The target is a bacterial type II toxin-antitoxin system toxin of the RelE/ParE family.

Target sequence: MKVKFSKNSVKFLNSLSDKEREKIRQKLKELVSAIEVSGLIPFRELDIKNLKGDWKGFLRFRIGKIRLIFKINIEDDELMIYEIDYRGGVYK

Starting minibinder: MTPNERRIARRVLRMIELFKRVTAGLSEEEKRTQANLATAVIRQIARRNRVRPSIAAALLRLLAEAAQ

Every structure and binding effect described here is a computational prediction, not a measurement.

On binder helix 2, E30 rests against target F43, A38 grazes target G39, and V41 meets target G39 and I74. What happens with E30F, A38K and V41W?

Result: The variant comes out far behind the starting design in the prediction, with no reliable placement on the target. Larger side chains may crowd the interface, though no single substitution can be blamed.

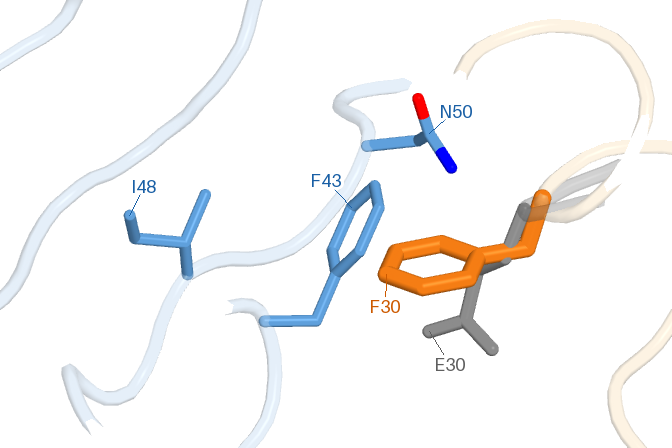
E30F overlaid on the earlier pose near target F43, I48 and N50, with the old side chain gray, the new orange and the target blue. In every panel, a dashed line is a polar contact in that particular model; the text goes by what most predictions agree on, which may be fewer bonds.

Binder V22, on helix 1, touches target L40. On helix 2, T33 meets target F43 and hydrogen-bonds to target N50, while L37 nestles among target G39, L40, I41, I72 and I74. How do V22W, T33S and L37K fare?

Result: Predicted affinity decreases sharply, and the binder's position becomes uncertain. Burying a charged lysine among hydrophobic residues is one plausible cause.

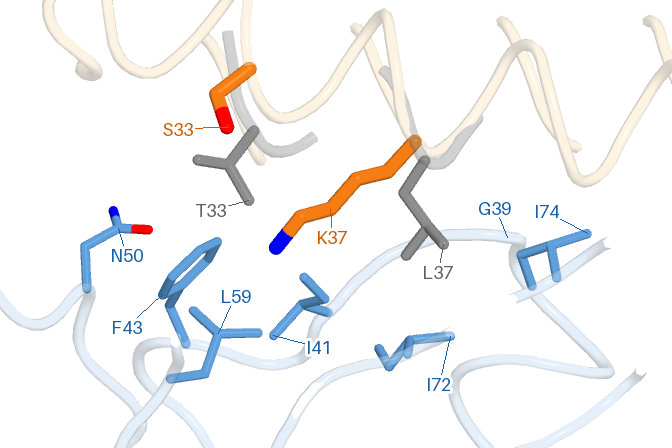
L37K and T33S overlaid on the earlier pose near target I41, F43, N50 and I72.

Binder R48, on helix 2, forms a salt bridge with target D77. What if R48H accompanies E30W, beside target F43, and L37W, in the target's hydrophobic patch?

Result: By the model, this variant is far less likely to bind, and no dependable complex emerges. Tryptophan is hydrophobic but may be too bulky at position 37; the other substitutions could also contribute.

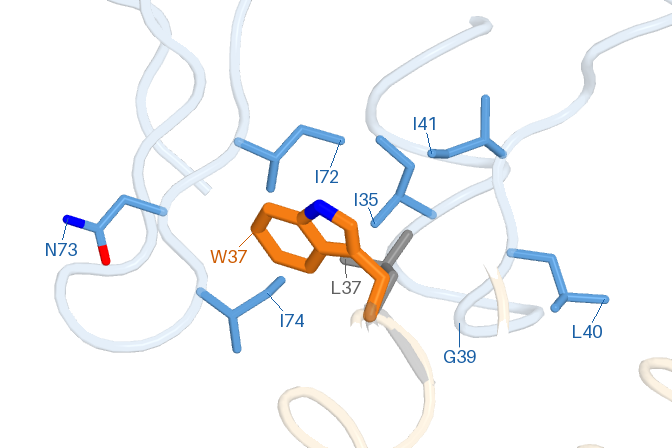
L37W overlaid on the earlier pose near target L40, I41, I72 and I74.

On binder helix 2, K31 has no lasting target contact and Q44 leans on target I74. What do K31F and Q44R do?

Result: Predicted affinity increases, and both substitutions are carried forward. R44 keeps target I74 and adds packing and a salt bridge with target D77, while F31 finds no steady partner. The new charge pair probably helps, although Q44R is not tested alone.

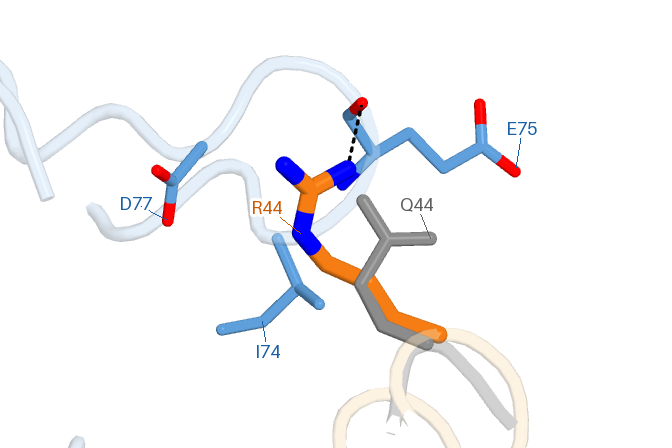
Q44R beside target I74, E75 and D77.

Binder Q34, on helix 2, touches target L40, I41 and F43 and hydrogen-bonds to the I41 backbone. Does shortening it by one carbon, Q34N, matter?

Result: The variant comes out far ahead in the prediction and becomes the best design so far. N34 keeps the same partners and hydrogen bond, while binder L18 loses target L40. The contacts do not explain the gain; perhaps the shorter amide gives up less flexibility on binding.

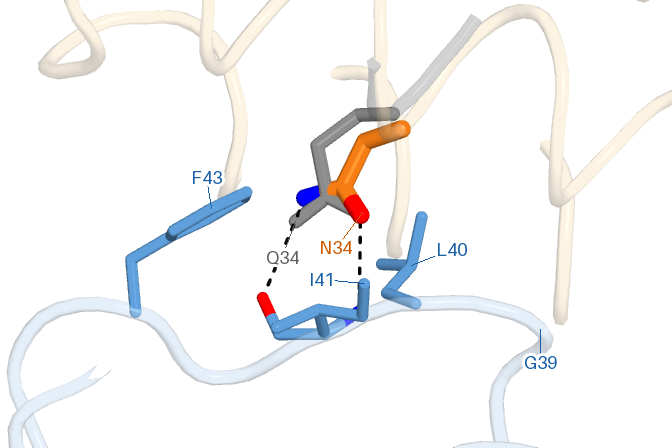
Q34N beside target L40, I41 and F43.

Binder R44 lies against target I74 and pairs with the charge of target D77. What follows from R44Y?

Result: Predicted affinity is about unchanged, and R44 stays. Tyrosine touches both target residues without the salt bridge. Binder L37 also loses target I35, and binder R47 its salt bridge to target E75. Aromatic packing may compensate.

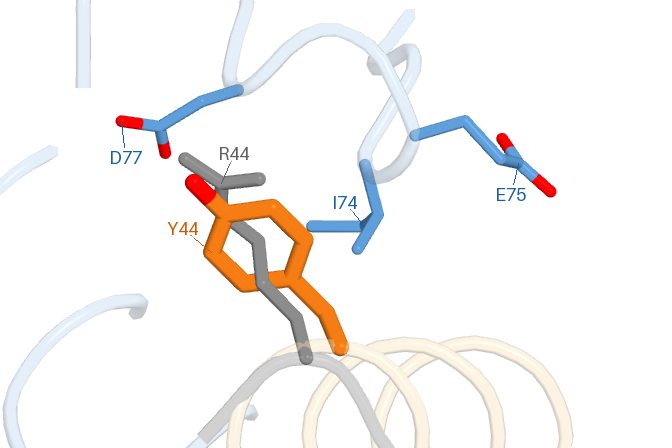
R44Y beside target I74, E75 and D77.

Binder R11, on helix 1, brushes target E36, and R47, on helix 2, pairs with target E75. How do R11W and R47H compare?

Result: Binding becomes far less likely, by the model. W11 only grazes target E36 and V37, and H47 holds no steady contact. Removing positive charges near acidic residues may be costly, though the previous variant loses the E75 bridge without a net penalty.

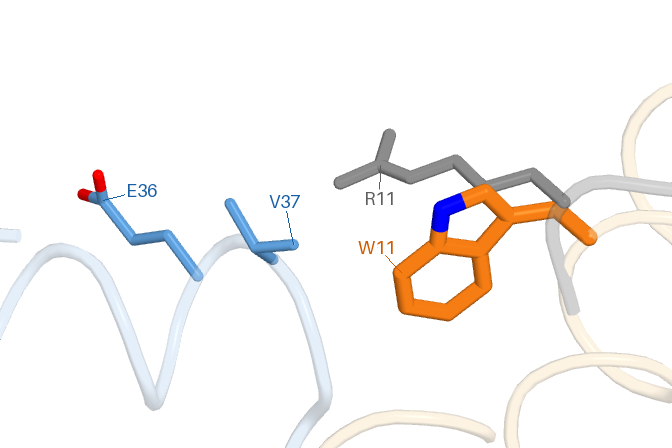
R11W beside target E36 and V37.

Binder F19, on helix 1, presses against target L40. What is the effect of F19V alone?

Result: Predicted affinity decreases greatly. Valine still touches target L40, so the contacts offer no explanation. The larger ring may cover that leucine better or support the binder's own fold.

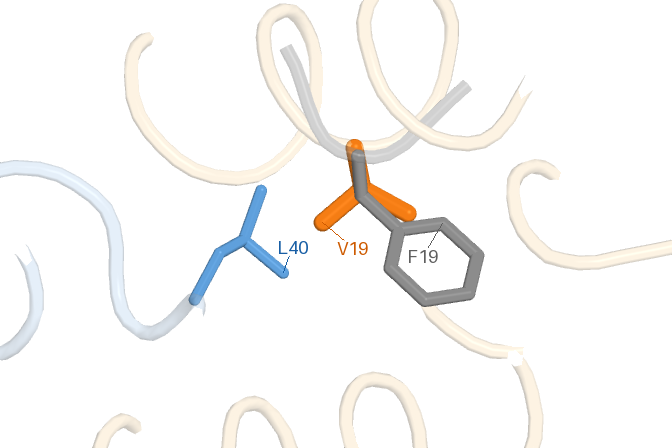
F19V beside target L40.

Binder L26, in the loop between helices 1 and 2, has no persistent target contact. What does L26Q change?

Result: The prediction puts the variant about level with the best design so far, and L26 remains. Glutamine skims target I41 and F43, probably too lightly to matter.

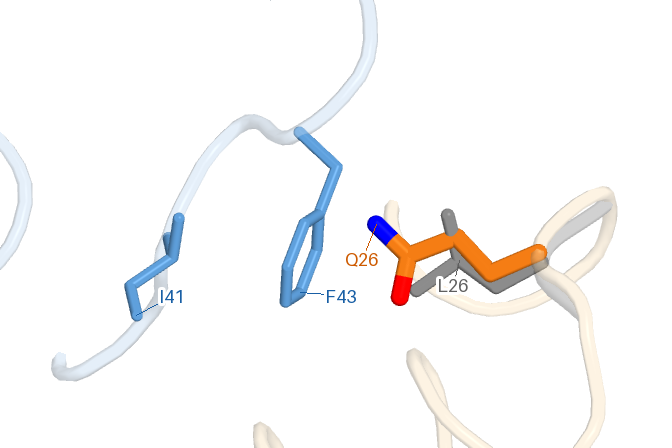
L26Q beside target I41 and F43.

Binder L18, on helix 1, meets target S38, while E29 and E30, on helix 2, meet target N50 and F43 respectively. Where do L18V, E29Q and E30G leave the design?

Result: It falls far behind in the prediction. Q29 keeps target N50 and adds a hydrogen bond to the target L51 backbone, but V18 and G30 scarcely reach the target, and binder R44 loses its packing against target I74. Reduced packing and glycine's tendency to loosen helices may outweigh the new bond.

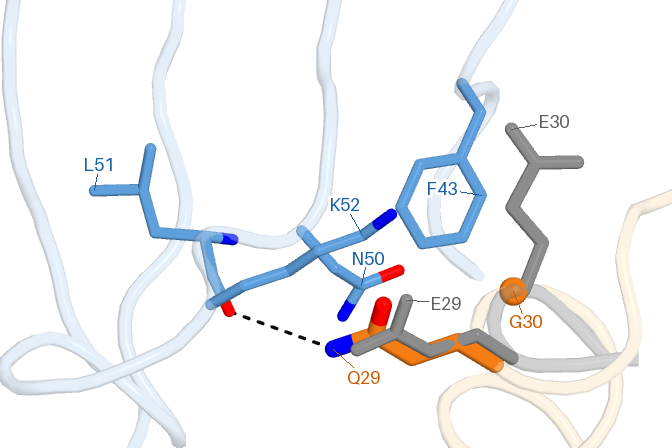
E29Q and E30G beside target F43, N50, L51 and K52.

With binder R11 grazing target E36 and binder E29 against target N50, what comes of R11E and E29A?

Result: Predicted affinity decreases. A29 retains target N50, but E11 has no steady contact. Binder R47 loses its bridge to target E75, while binder L18 regains target L40. Repulsion between E11 and target E36 may contribute.

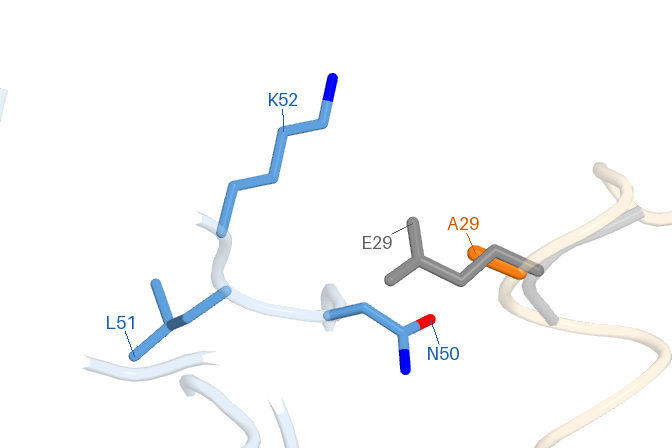
E29A beside target N50, L51 and K52.

Binder loop residue G25 brushes target R44. Binder E30 and T33 both contact target F43, and T33 hydrogen-bonds to target N50. What about G25E, E30I and T33Y?

Result: The model makes this variant less likely to bind. E25 has no lasting contact, I30 keeps target F43, and Y33 reaches target I41, F43 and L59 but lacks the hydrogen bond. Binder L37 loses target I35 and I72, suggesting that tyrosine's bulk shifts the helix.

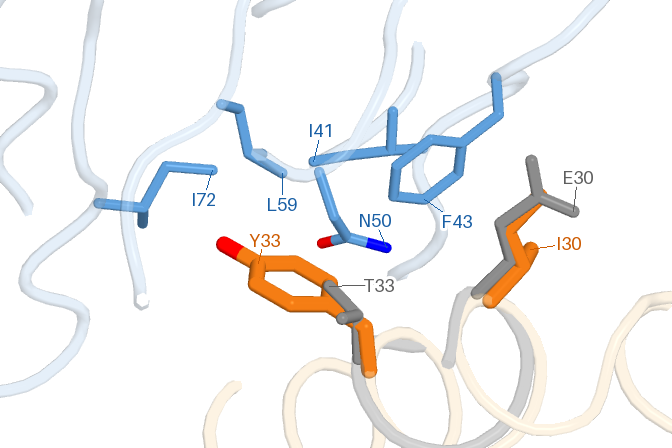
T33Y and E30I beside target I41, F43, N50 and L59.

Binder F19 sits against target L40, and A40, on helix 2, against target I74. How does a variant with F19L and A40M do?

Result: It comes out far behind in the prediction. Both positions keep their partners, but binder L18 trades target S38 for L40, binder V22 loses target L40, and binder R47 loses its salt bridge. As with F19V, removing the ring may unsettle helix 1, though methionine could share responsibility.

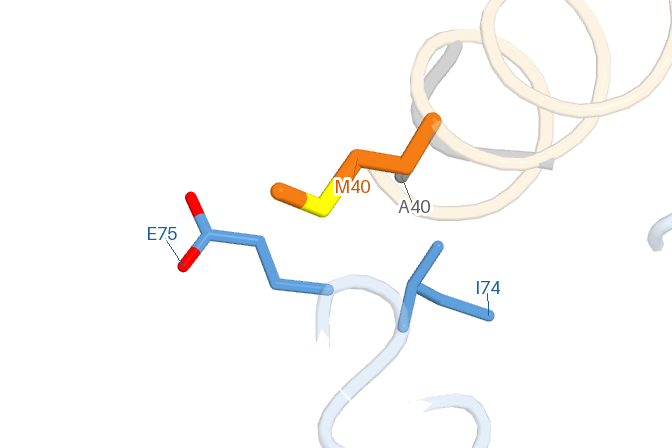
A40M beside target I74 and E75.

Binder P3 and K20, on helix 1, and A46, on helix 2, make no sustained target contact. What happens with P3E, K20P and A46L?

Result: The variant comes out ahead in the prediction, and all three substitutions are kept. None gains a steady contact, and binder L37 loses target I35, so the interface does not explain the improvement. An effect on the binder's fold is possible, although proline usually disrupts a helix.

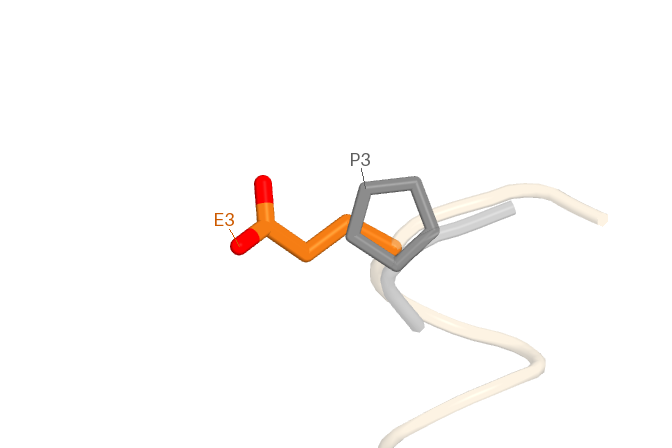
P3E, with no target residue near enough to draw.

Binder M15, on helix 1, covers target V37 and S38. Binder N34 touches target L40, I41 and F43 and hydrogen-bonds to the I41 backbone. What do M15Q and N34E bring?

Result: Predicted affinity decreases steeply, and no trustworthy bound arrangement is found. Charged glutamate cannot donate a hydrogen bond as an amide can, and glutamine is more polar than methionine; either change could be responsible.

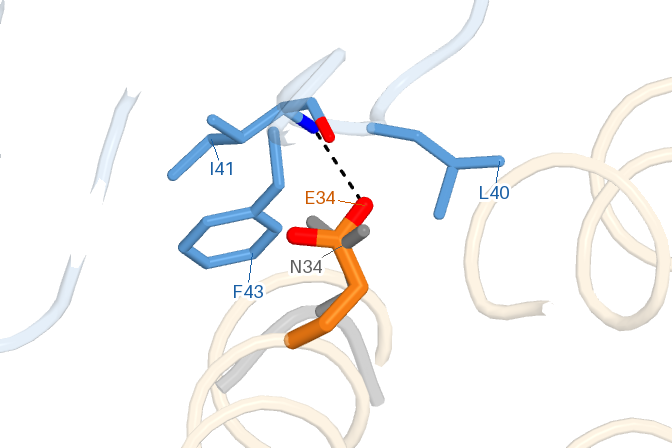
N34E beside target L40, I41 and F43.

Binder M15 contacts target V37 and S38, binder F19 target L40, and binder V41 target G39 and I74. How do M15Y, F19L and V41S fare?

Result: By the model, binding is much less likely. Y15 moves to target G39, L19 keeps target L40, and S41 only skims target I74. The backbone hydrogen bond between binder A38 and target G39 disappears, suggesting a poorer fit around this target loop.

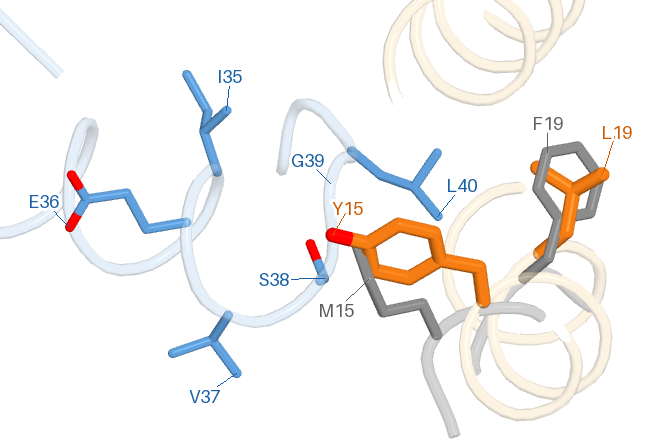
M15Y and F19L beside target V37, S38, G39 and L40.

Binder L18 touches target S38, binder L37 fills the hydrophobic patch, and binder R44 engages target D77 and I74, including the I74 backbone. What follows from L18F, L37R and R44A?

Result: The prediction places this variant far behind. F18 and A44 lack steady contacts. R37 hydrogen-bonds to the target G39 backbone and keeps target I41 and I72, but loses L40 and I74. Binder M15 loses its packing and binder A38 its backbone bond. Charge at position 37 again seems unsuitable, though its effect is not isolated.

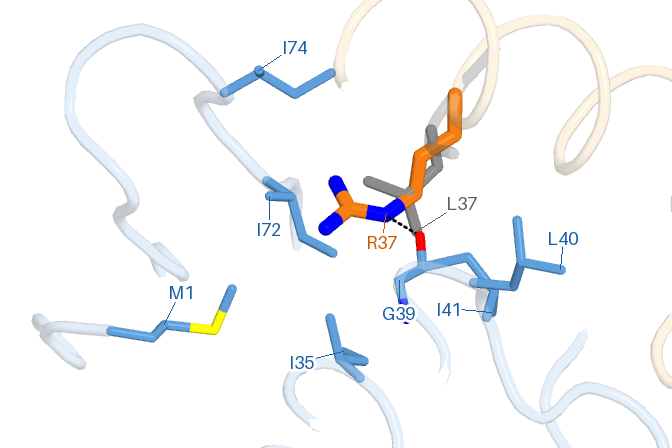
L37R beside target G39, L40, I41, I72 and I74.

The best design overall carries P3E, K20P, K31F, Q34N, Q44R and A46L, and comes out far ahead of the start in the prediction.

Final sequence: MTENERRIARRVLRMIELFPRVTAGLSEEEFRTNANLATAVIRRILRRNRVRPSIAAALLRLLAEAAQ

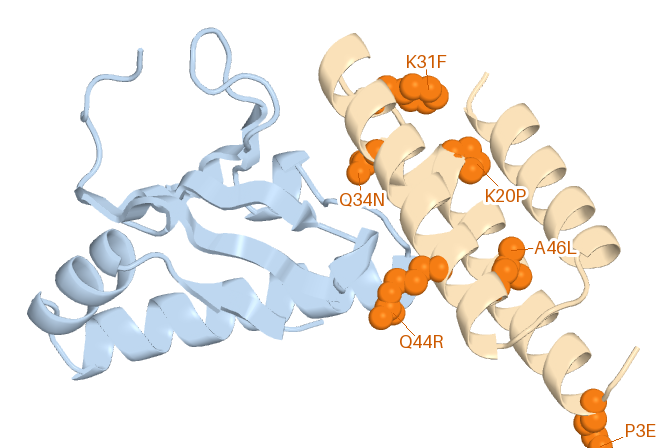
The final complex, with the target pale blue, the binder pale orange and side chains that differ from the start as orange spheres.

The predictions favor a binder whose helix 2 lays compact hydrophobic side chains, L37, A40 and V41, across the target patch formed by G39, L40, I41, I72 and I74. Beside them, they favor short polar residues: binder T33 bonding to target N50 and, most clearly, N34 bonding to the target I41 backbone. On helix 1, phenylalanine is preferred at position 19 against target L40, with binder M15 and L18 covering target S38. Binder R44 and R47 complement target D77 and E75, although tyrosine serves about as well at 44.

The predictions argue against shrinking binder F19. With less certainty, because the substitutions come in groups, they also disfavor charge or bulk at binder position 37, acids at 11 and 34, a large ring at 33, glycine at 30, and tryptophan or serine at 41.